# Side-chain substitutions in a nanobody against an XRE-family transcriptional regulator

The target was a transcriptional regulator from Selenomonadaceae containing an XRE-family HTH domain.

Target sequence: MRLTELRKEKKISQKEFSLIFNVAQNTVSQWETGKRSIDTETLKKIADYFMVTTDYLLGLDEIKSRPSHLEISEDDITLLQKIKNLSPDKREIVDTVIKVNNSDKK

Starting nanobody, numbered sequentially along the chain: QVQLAESGGGLVQPGGSLRLSCSASGGSVILNLWGWYRQAPGKQRELVASILSGLYILTNYADSVKGRFTISRDNVEKRVYLEMNNLKPEDTAVYYCNAQGRSDVYWGQGTQVTVSS

A model of the two together, with the target as the first chain:
């Protein structure tokens, strides 16, 4: 598990991290030493916090996150929400414009 | 080169309310955790509230503010709020906005909140 590595990369202490996740500092220490297991729901949130996959956090994968061109900004989230609210026929128009402008995505 | 700006601090009577706001400017960095910290004179800085808002939502509050303070985030703007109700003299402090991206942690300059009896 890469918890210690990821925490230190962000330069935050075990105490600071424990406050974000509402646990005792000793719990973070036990997670980092492997003396305490992390429940699945908490593990997902820790991975989300560090912007890594759960596989990377667990040490099962060397790929930290998706490629950088898949980085999602606040503006991207807003756009995705607007697209989600489109009717199916309006959504097909958007899909077509994207396909035409990308010329060869497939 | 993200910069955080706090607003909404001031002087208020016990039992009163304030709404703090923090906005981020500069860069296109993804900020998935926002928080409010406070520091009273002679004390260490402490977490007041935080909100993780990526794939999952996680909010957290210091025990001393639960039920009185509410953190929220504007999904359209790079902005976070702290609604502070039923304020007490013990809430007097400089309040700092904190925002975190992939590898960086950003801090605001702070806004003074004074609850005077």
């Amino acid at each position: 598990m890469r918890l210690t590595e990821l925490r230190k990369e962000k330069k935050i202490s075990q105490k600071e991290f424990s406050l974000i996740f509402n646990v005792a500092q000793n719990t973070v220490s036990q997670w980092e030493t492997g003396k305490r297991s992390i429940d699945t729901e908490t593990l997902k949130k820790i991975a989300d916090y560090f912007m890594v996959t759960t596989d990377y956090l667990l040490g099962l994968d060397e790929i930290k996150s998706r490629p950088s061109h898949l980085e999602i900004s606040e503006d991207d989230i807003t756009l995705l929400q607007k697209i989600k609210n489109l009717s199916p026929d309006k959504r097909e128009i958007v899909d077509t414009v994207i396909k035409v402008n990308n010329s060869d995505k497939k | 080169q993200v910069q955080l700006a706090e607003s909404g601090g001031g002087l208020v009577q016990p039992g009163g309310s304030l709404r703090l706001s923090c906005s981020a400017s500069g860069g296109s960095v993804i900020l998935n955790l926002w928080g409010w910290y406070r520091q009273a004179p002679g004390k260490q800085r402490e977490l007041v509230a935080s909100i993780l808002s990526g794939l999952y939502i996680l909010t957290n509050y210091a025990d001393s503010v639960k039920g009185r303070f509410t953190i929220s985030r504007d999904n359209v703007e790079k902005r976070v709020y702290l609604e502070m109700n039923n304020l007490k003299p013990e809430d007097t402090a400089v309040y700092y906005c904190n925002a975190q991206g992939r590898s960086d942690v950003y801090w605001g300059q702070g806004t003074q909140v004074t609850v005077s009896s």

All structures and binding outcomes here were computed, not measured.

## Design 1: Leu58→Tyr

The binder's Leu58, in CDR2, rested against target Phe21 and Lys45. Leu58→Tyr was expected to leave binding about as it was, so it was not kept. The tyrosine met Lys45 and hydrogen-bonded to target Asp48, but the binder's Leu55 and Tyr56 lost contacts with target Asp48 and Lys44, which may have cancelled the gain.

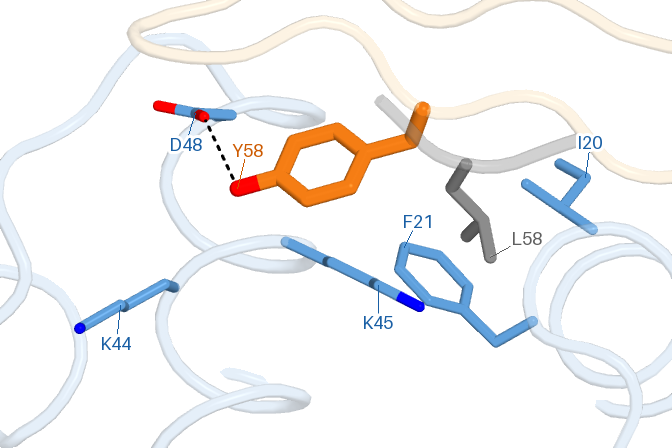
Leu58→Tyr near target Phe21, Lys45 and Asp48, with the old side chain gray, the new one orange and target residues blue. The close-ups each come from a single predicted structure, whose polar contacts are dashed; only those that persist from model to model count as bonds in the text.

## Design 2: Ser28→Arg

Ser28, in the binder's CDR1, only grazed target Ser73. When it came to Ser28→Arg, predicted binding hardly moved, and serine stayed. The arginine found no lasting partner, suggesting that this position lay outside the useful interface.

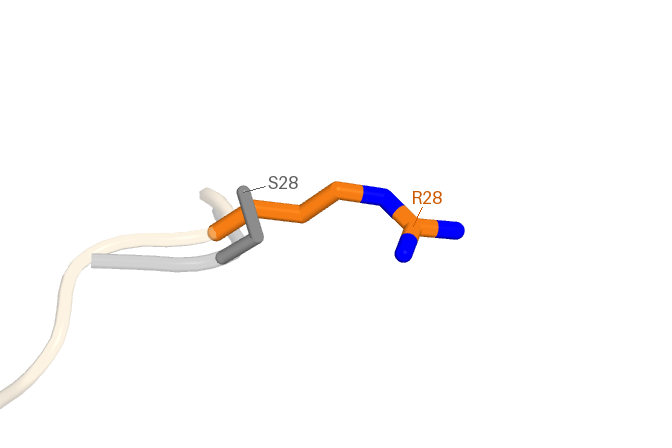
Ser28→Arg, with no target residue near enough to draw.

## Design 3: Leu52→Ile + Tyr56→Phe

In CDR2, Leu52 touched target Lys45 and Tyr49. Tyr56 lay along target Lys44, Lys45 and Asp48, its backbone hydrogen-bonded to Asp48. With Leu52→Ile + Tyr56→Phe in place, the binder fell far below the working design in predicted binding, and the pair was dropped. No reliable bound arrangement emerged. Isoleucine branches closer to the backbone and may have fitted poorly, but the substitutions could not be judged separately.

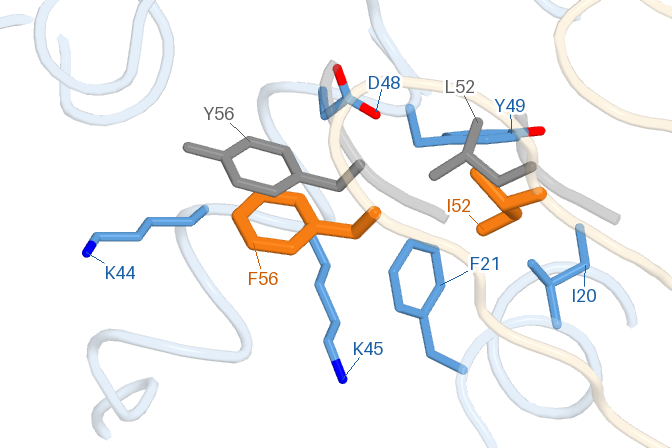
Leu52→Ile + Tyr56→Phe near target Lys44, Lys45, Asp48 and Tyr49.

## Design 4: Leu33→Phe

The binder's Leu33, in CDR1, sat against target Ile20 and Tyr49. Following Leu33→Phe, the complex showed improved predicted binding, and this became the working design. Phenylalanine kept the same partners, and its broader ring probably covered this hydrophobic patch more fully. The gain came even though the binder's Leu52 drew away from target Lys45, and Leu55 and Tyr56 from Asp48.

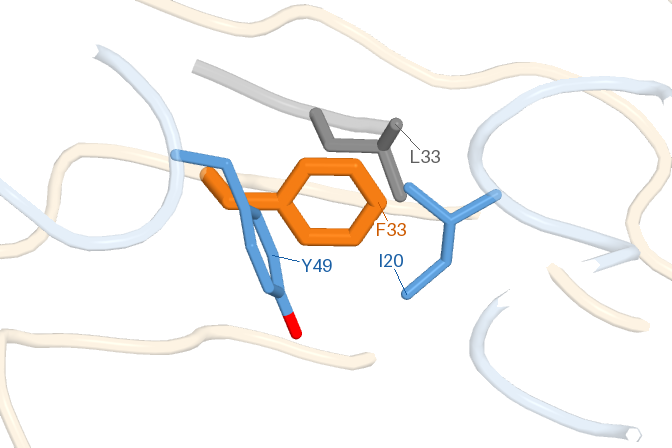
Leu33→Phe beside target Ile20 and Tyr49.

## Design 5: Ser53→Ala

Ser53, in CDR2, had no persistent contact with the target. Ser53→Ala was predicted to make little difference to binding and was set aside. Alanine made no lasting contact either, so the hydroxyl appeared to contribute little.

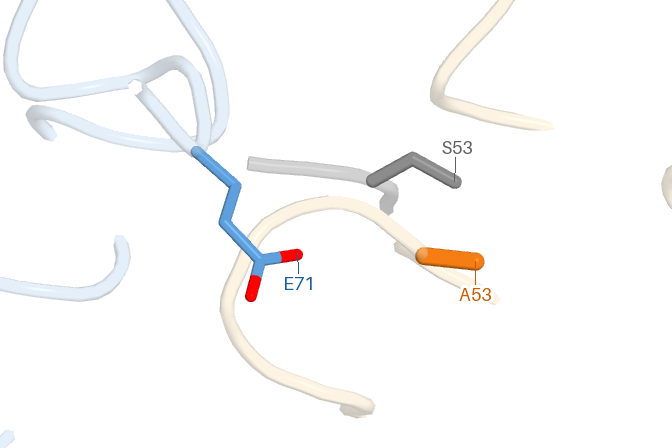
Ser53→Ala with target Glu71.

## Design 6: Tyr56→Phe

By now the binder's Tyr56 merely brushed target Asp48. For Tyr56→Phe alone, computed binding stayed roughly where it was, and tyrosine was retained. The phenylalanine held no steady contact, and the binder's Arg102 lost a hydrogen bond to target Ser65. This tolerance cast suspicion on Ile52 in design 3, although Tyr56 had been more engaged then.

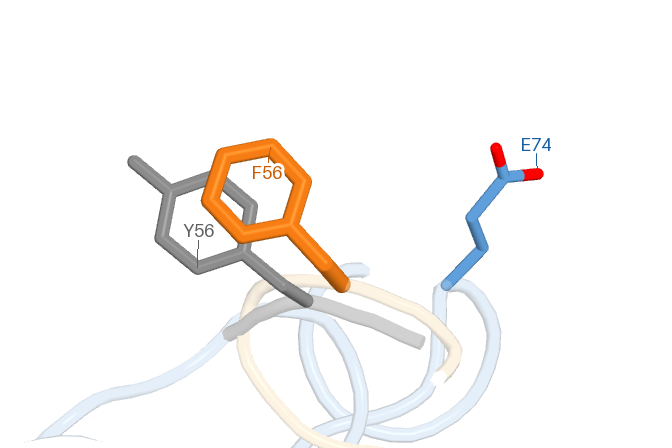
Tyr56→Phe with target Glu74.

## Design 7: Gln100→Met

Gln100, in CDR3, nestled against target Lys10 and Tyr49 and hydrogen-bonded to both. With Gln100→Met in place, the binder was predicted to underperform the working design by a wide margin, and glutamine stayed. The complex could no longer be modelled with confidence. Methionine is similar in size but lacks the amide, which suggested that the site needed polar bonding as well as bulk.

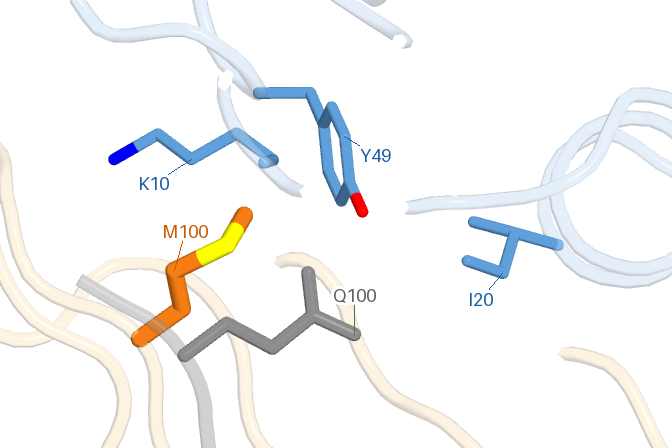
Gln100→Met near target Lys10, Ile20 and Tyr49.

## Design 8: Leu58→Tyr

In the binder carrying Phe33, Leu58 touched only target Lys45. Following Leu58→Tyr, the modelled complex bound better, and the substitution joined the working design. The tyrosine lay against target Lys45 and Asp48 and hydrogen-bonded to the latter, while the binder's framework Gln44 gained a hydrogen bond to target Lys15.

The tyrosine's contacts matched those in design 1. This time, however, its CDR2 neighbours had already loosened their hold on Asp48, so it may have had less to displace.

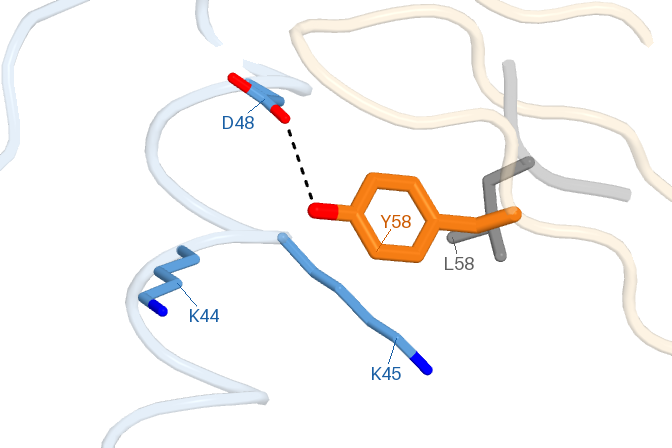
Leu58→Tyr beside target Lys44, Lys45 and Asp48.

## Design 9: Leu52→Phe + Ile57→Val

Leu52 now spanned target Lys45, Asp48 and Tyr49, whereas Ile57, also in CDR2, had no stable target partner. Leu52→Phe + Ile57→Val was expected to weaken binding and was discarded. Phe52 kept only Tyr49, and Val57 remained uninvolved. The binder's Tyr56 reached target Lys44, but Tyr58 lost its hold on Asp48. The larger ring may have disturbed the loop's fit, though an indirect effect of valine could not be excluded.

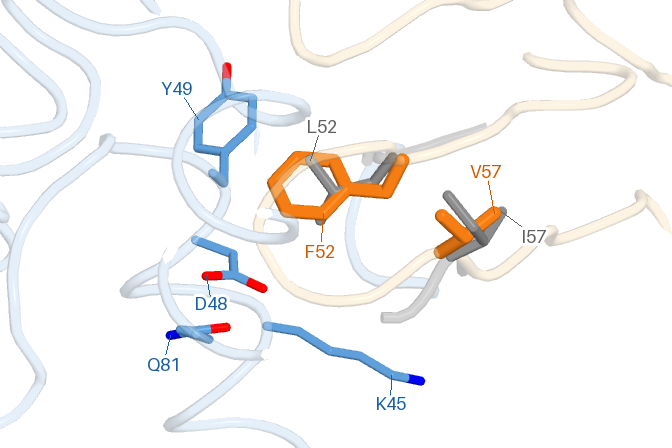
Leu52→Phe + Ile57→Val with target Lys45, Asp48, Tyr49 and Gln81.

## Design 10: Tyr58→Glu + Arg102→Trp

Tyr58 engaged target Lys45 and Asp48, while Arg102, in CDR3, leaned on target Met51 and hydrogen-bonded to its backbone. As for Tyr58→Glu + Arg102→Trp, predicted binding got worse, and neither was kept. Glu58 formed a salt bridge with Lys45 but gave up Asp48, whose charge would tend to repel it. Trp102 spread over target Met51, Lys64 and Arg66 without the hydrogen bond. Either loss could have outweighed the new contacts.

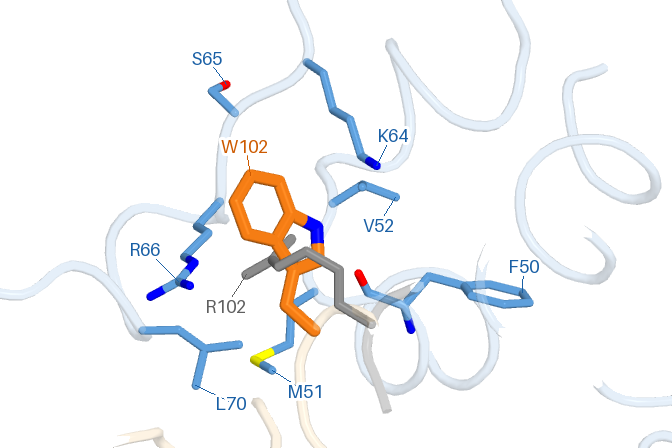
Arg102→Trp near target Met51, Lys64 and Arg66.

## Design 11: Leu55→Asn + Ser103→Tyr

Leu55, in CDR2, hydrogen-bonded to target Asp48 through its backbone, and Ser103, in CDR3, scarcely reached target Glu9 and Lys10. With Leu55→Asn + Ser103→Tyr in place, the binder outperformed the working design in the prediction and replaced it.

Asn55 kept the backbone bond and added one from its side chain to Asp48, while Tyr103 settled against Glu9. The binder's Gln44 and Arg102 lost their bonds to target Lys15 and Met51, respectively. A donor beside a carboxylate and a ring with greater reach were both plausible benefits, but neither was tested alone.

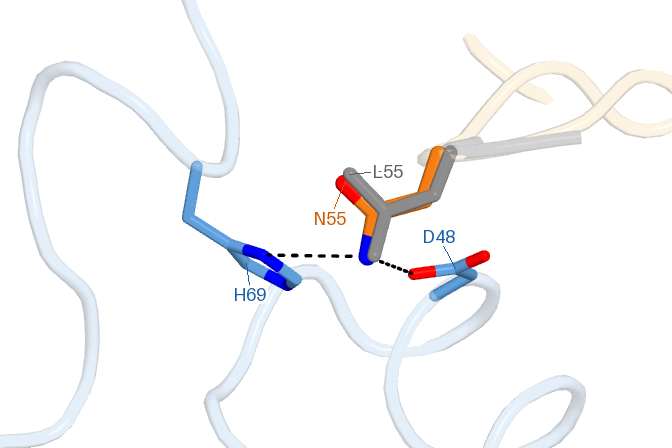
Leu55→Asn near target Asp48 and His69.

## Design 12: Asn32→Lys

Asn32, in CDR1, hydrogen-bonded to the target backbone at Asp48 and Tyr49 and touched Met51. Following Asn32→Lys, the complex showed severely impaired predicted binding, so asparagine remained. Lysine preserved only the Met51 contact, and closer packing of the binder's Asn55 against Asp48 did not compensate. Although lysine can donate hydrogen bonds, it was probably too long to use the backbone groups that the short amide reached.

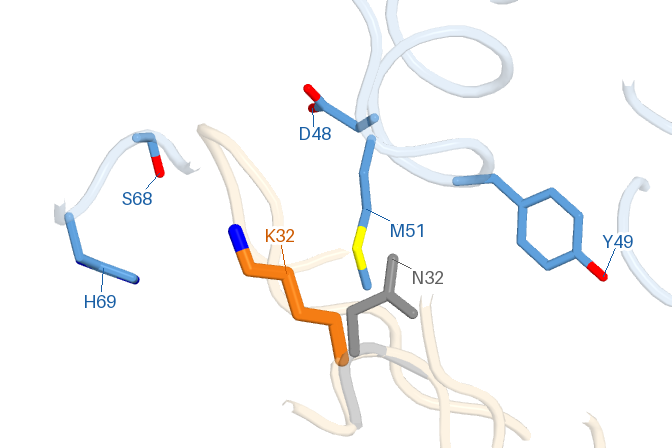
Asn32→Lys beside target Asp48, Tyr49 and Met51.

## Design 13: Asn55→Arg

The binder's Asn55 bonded to target Asp48 through both backbone and side chain. Asn55→Arg was expected to leave binding essentially unchanged and was not adopted. Arginine retained the backbone bond and lay against Asp48 without forming a salt bridge. The asparagine's side-chain bond therefore seemed replaceable.

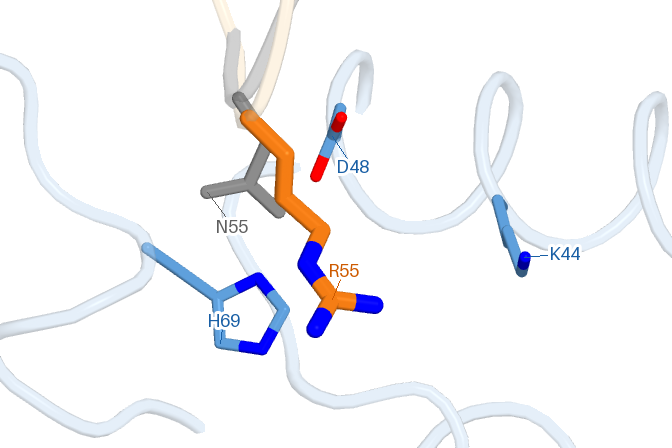
Asn55→Arg near target Lys44, Asp48 and His69.

## Design 14: Tyr58→Leu + Gly101→Ser

Tyr58 touched target Lys45 and bonded to Asp48, and the backbone of Gly101, in CDR3, hydrogen-bonded to target Lys10. When it came to Tyr58→Leu + Gly101→Ser, computed binding declined, and the pair was rejected. Ser101 preserved the backbone bond. Leu58 reached only Lys45, from which the binder's Leu52 withdrew, so the visible losses lay in CDR2.

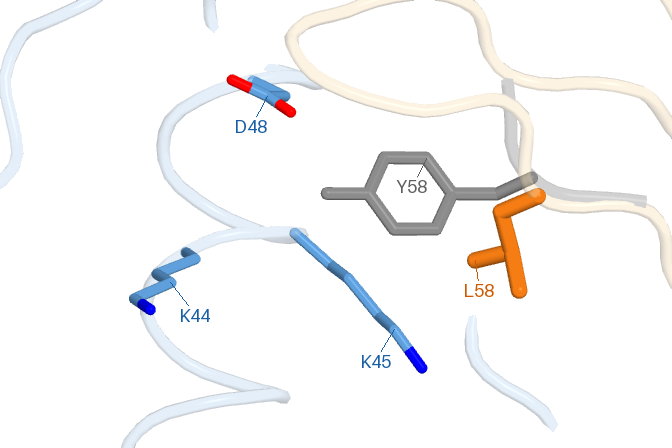
Tyr58→Leu near target Lys44, Lys45 and Asp48.

## Design 15: Tyr58→Leu

Here the binder's Tyr58, with its contacts to target Lys45 and Asp48, was replaced alone. With Tyr58→Leu in place, the binder was predicted to underperform the working design, and tyrosine stayed. Leucine again missed Asp48, and the binder's Leu52 lost both Lys45 and Asp48. Framework Asn60 gained a bond to the backbone of target Ile20, and Arg102 moved away from the like charge of target Lys64, but these did not suffice. The reversion alone could thus account for the decline in design 14, and the tyrosine appeared to help seat Leu52.

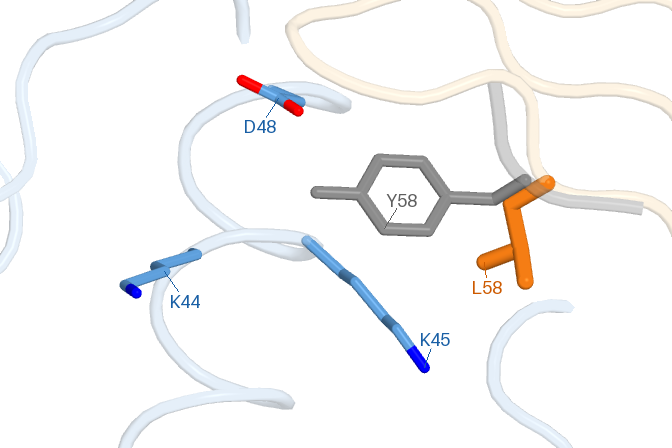
Tyr58→Leu beside target Lys44, Lys45 and Asp48.

## Design 16: Ile30→Asn + Asn55→Tyr

Ile30, in CDR1, rested on target Met51 and Glu71, while Asn55 hydrogen-bonded to target Asp48. Following Ile30→Asn + Asn55→Tyr, the modelled complex bound less well, and neither was carried forward. Asn30 only skimmed its partners, and Tyr55 kept just the backbone bond. Since position 55 had tolerated arginine, lost hydrophobic contact at position 30 was the likelier cause, though it was not isolated.

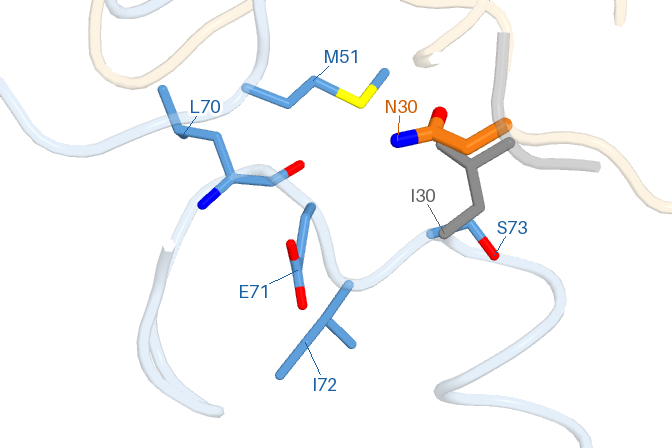
Ile30→Asn near target Met51, Glu71 and Ile72.

## Design 17: Leu52→Phe + Tyr58→Lys

The binder's Leu52 and Tyr58 shared target Lys45 and Asp48, with Leu52 also touching Tyr49. Leu52→Phe + Tyr58→Lys was expected to weaken binding sharply and was dropped. No dependable complex was obtained, leaving no contacts to explain the result. Crowding at position 52 and a positive charge beside target Lys45 were both possible causes.

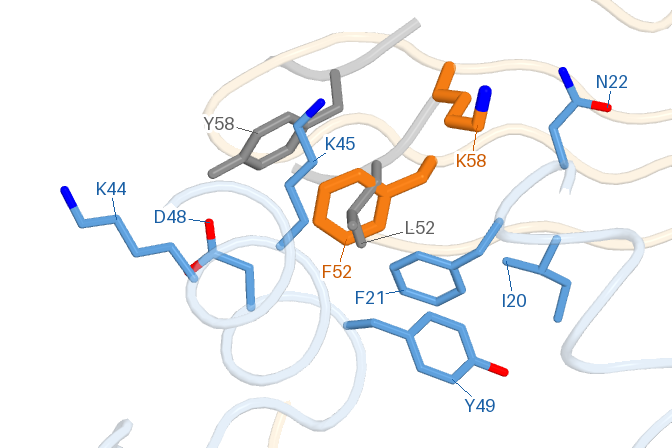
Leu52→Phe + Tyr58→Lys near target Phe21, Lys45, Asp48 and Tyr49.

## The resulting binder

Design 11 was the best overall, carrying Leu33→Phe + Leu55→Asn + Leu58→Tyr + Ser103→Tyr. Its predicted binding was far better than that of the starting nanobody, although confidence in the modelled interface was only moderate.

Final sequence: QVQLAESGGGLVQPGGSLRLSCSASGGSVILNFWGWYRQAPGKQRELVASILSGNYIYTNYADSVKGRFTISRDNVEKRVYLEMNNLKPEDTAVYYCNAQGRYDVYWGQGTQVTVSS

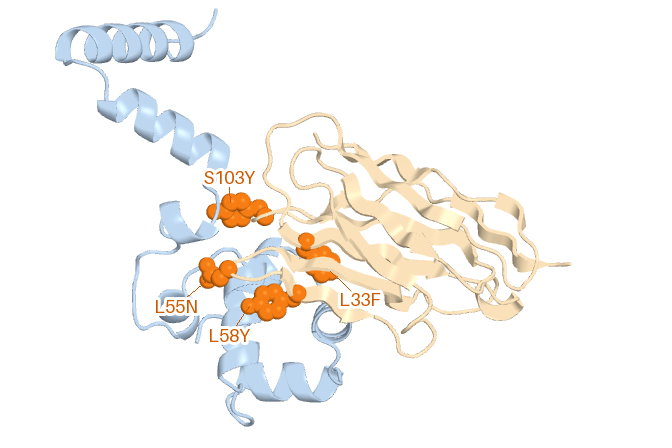
The final complex, with the target pale blue, the binder pale orange and the side chains that differ from the start as orange spheres.

## What the predictions favored

The interface centred on target Lys45, Asp48, Tyr49 and Met51, with Lys10 and Ile20 alongside. The predictions favored amides at binder positions 32 and 100: asparagine for the backbone of Asp48 and Tyr49, and glutamine for Lys10 and Tyr49. They also favored phenylalanine at 33 against Ile20 and Tyr49 and, once that was present, tyrosine at 58 to lie along Lys45 and bond to Asp48.

Evidence from paired substitutions, and therefore weaker, supported the binder's Leu52, a hydrophobic Ile30 against target Met51, and Asn55 together with Tyr103. Arginine served about as well at 55, and the substitutions tried singly at 28, 53 and 56 mattered little.

The clearest things to avoid were lysine at 32, methionine at 100 and a return to leucine at 58. Every design with a charge at 58, or with isoleucine or phenylalanine at 52, was also predicted to bind worse, though each carried a second substitution.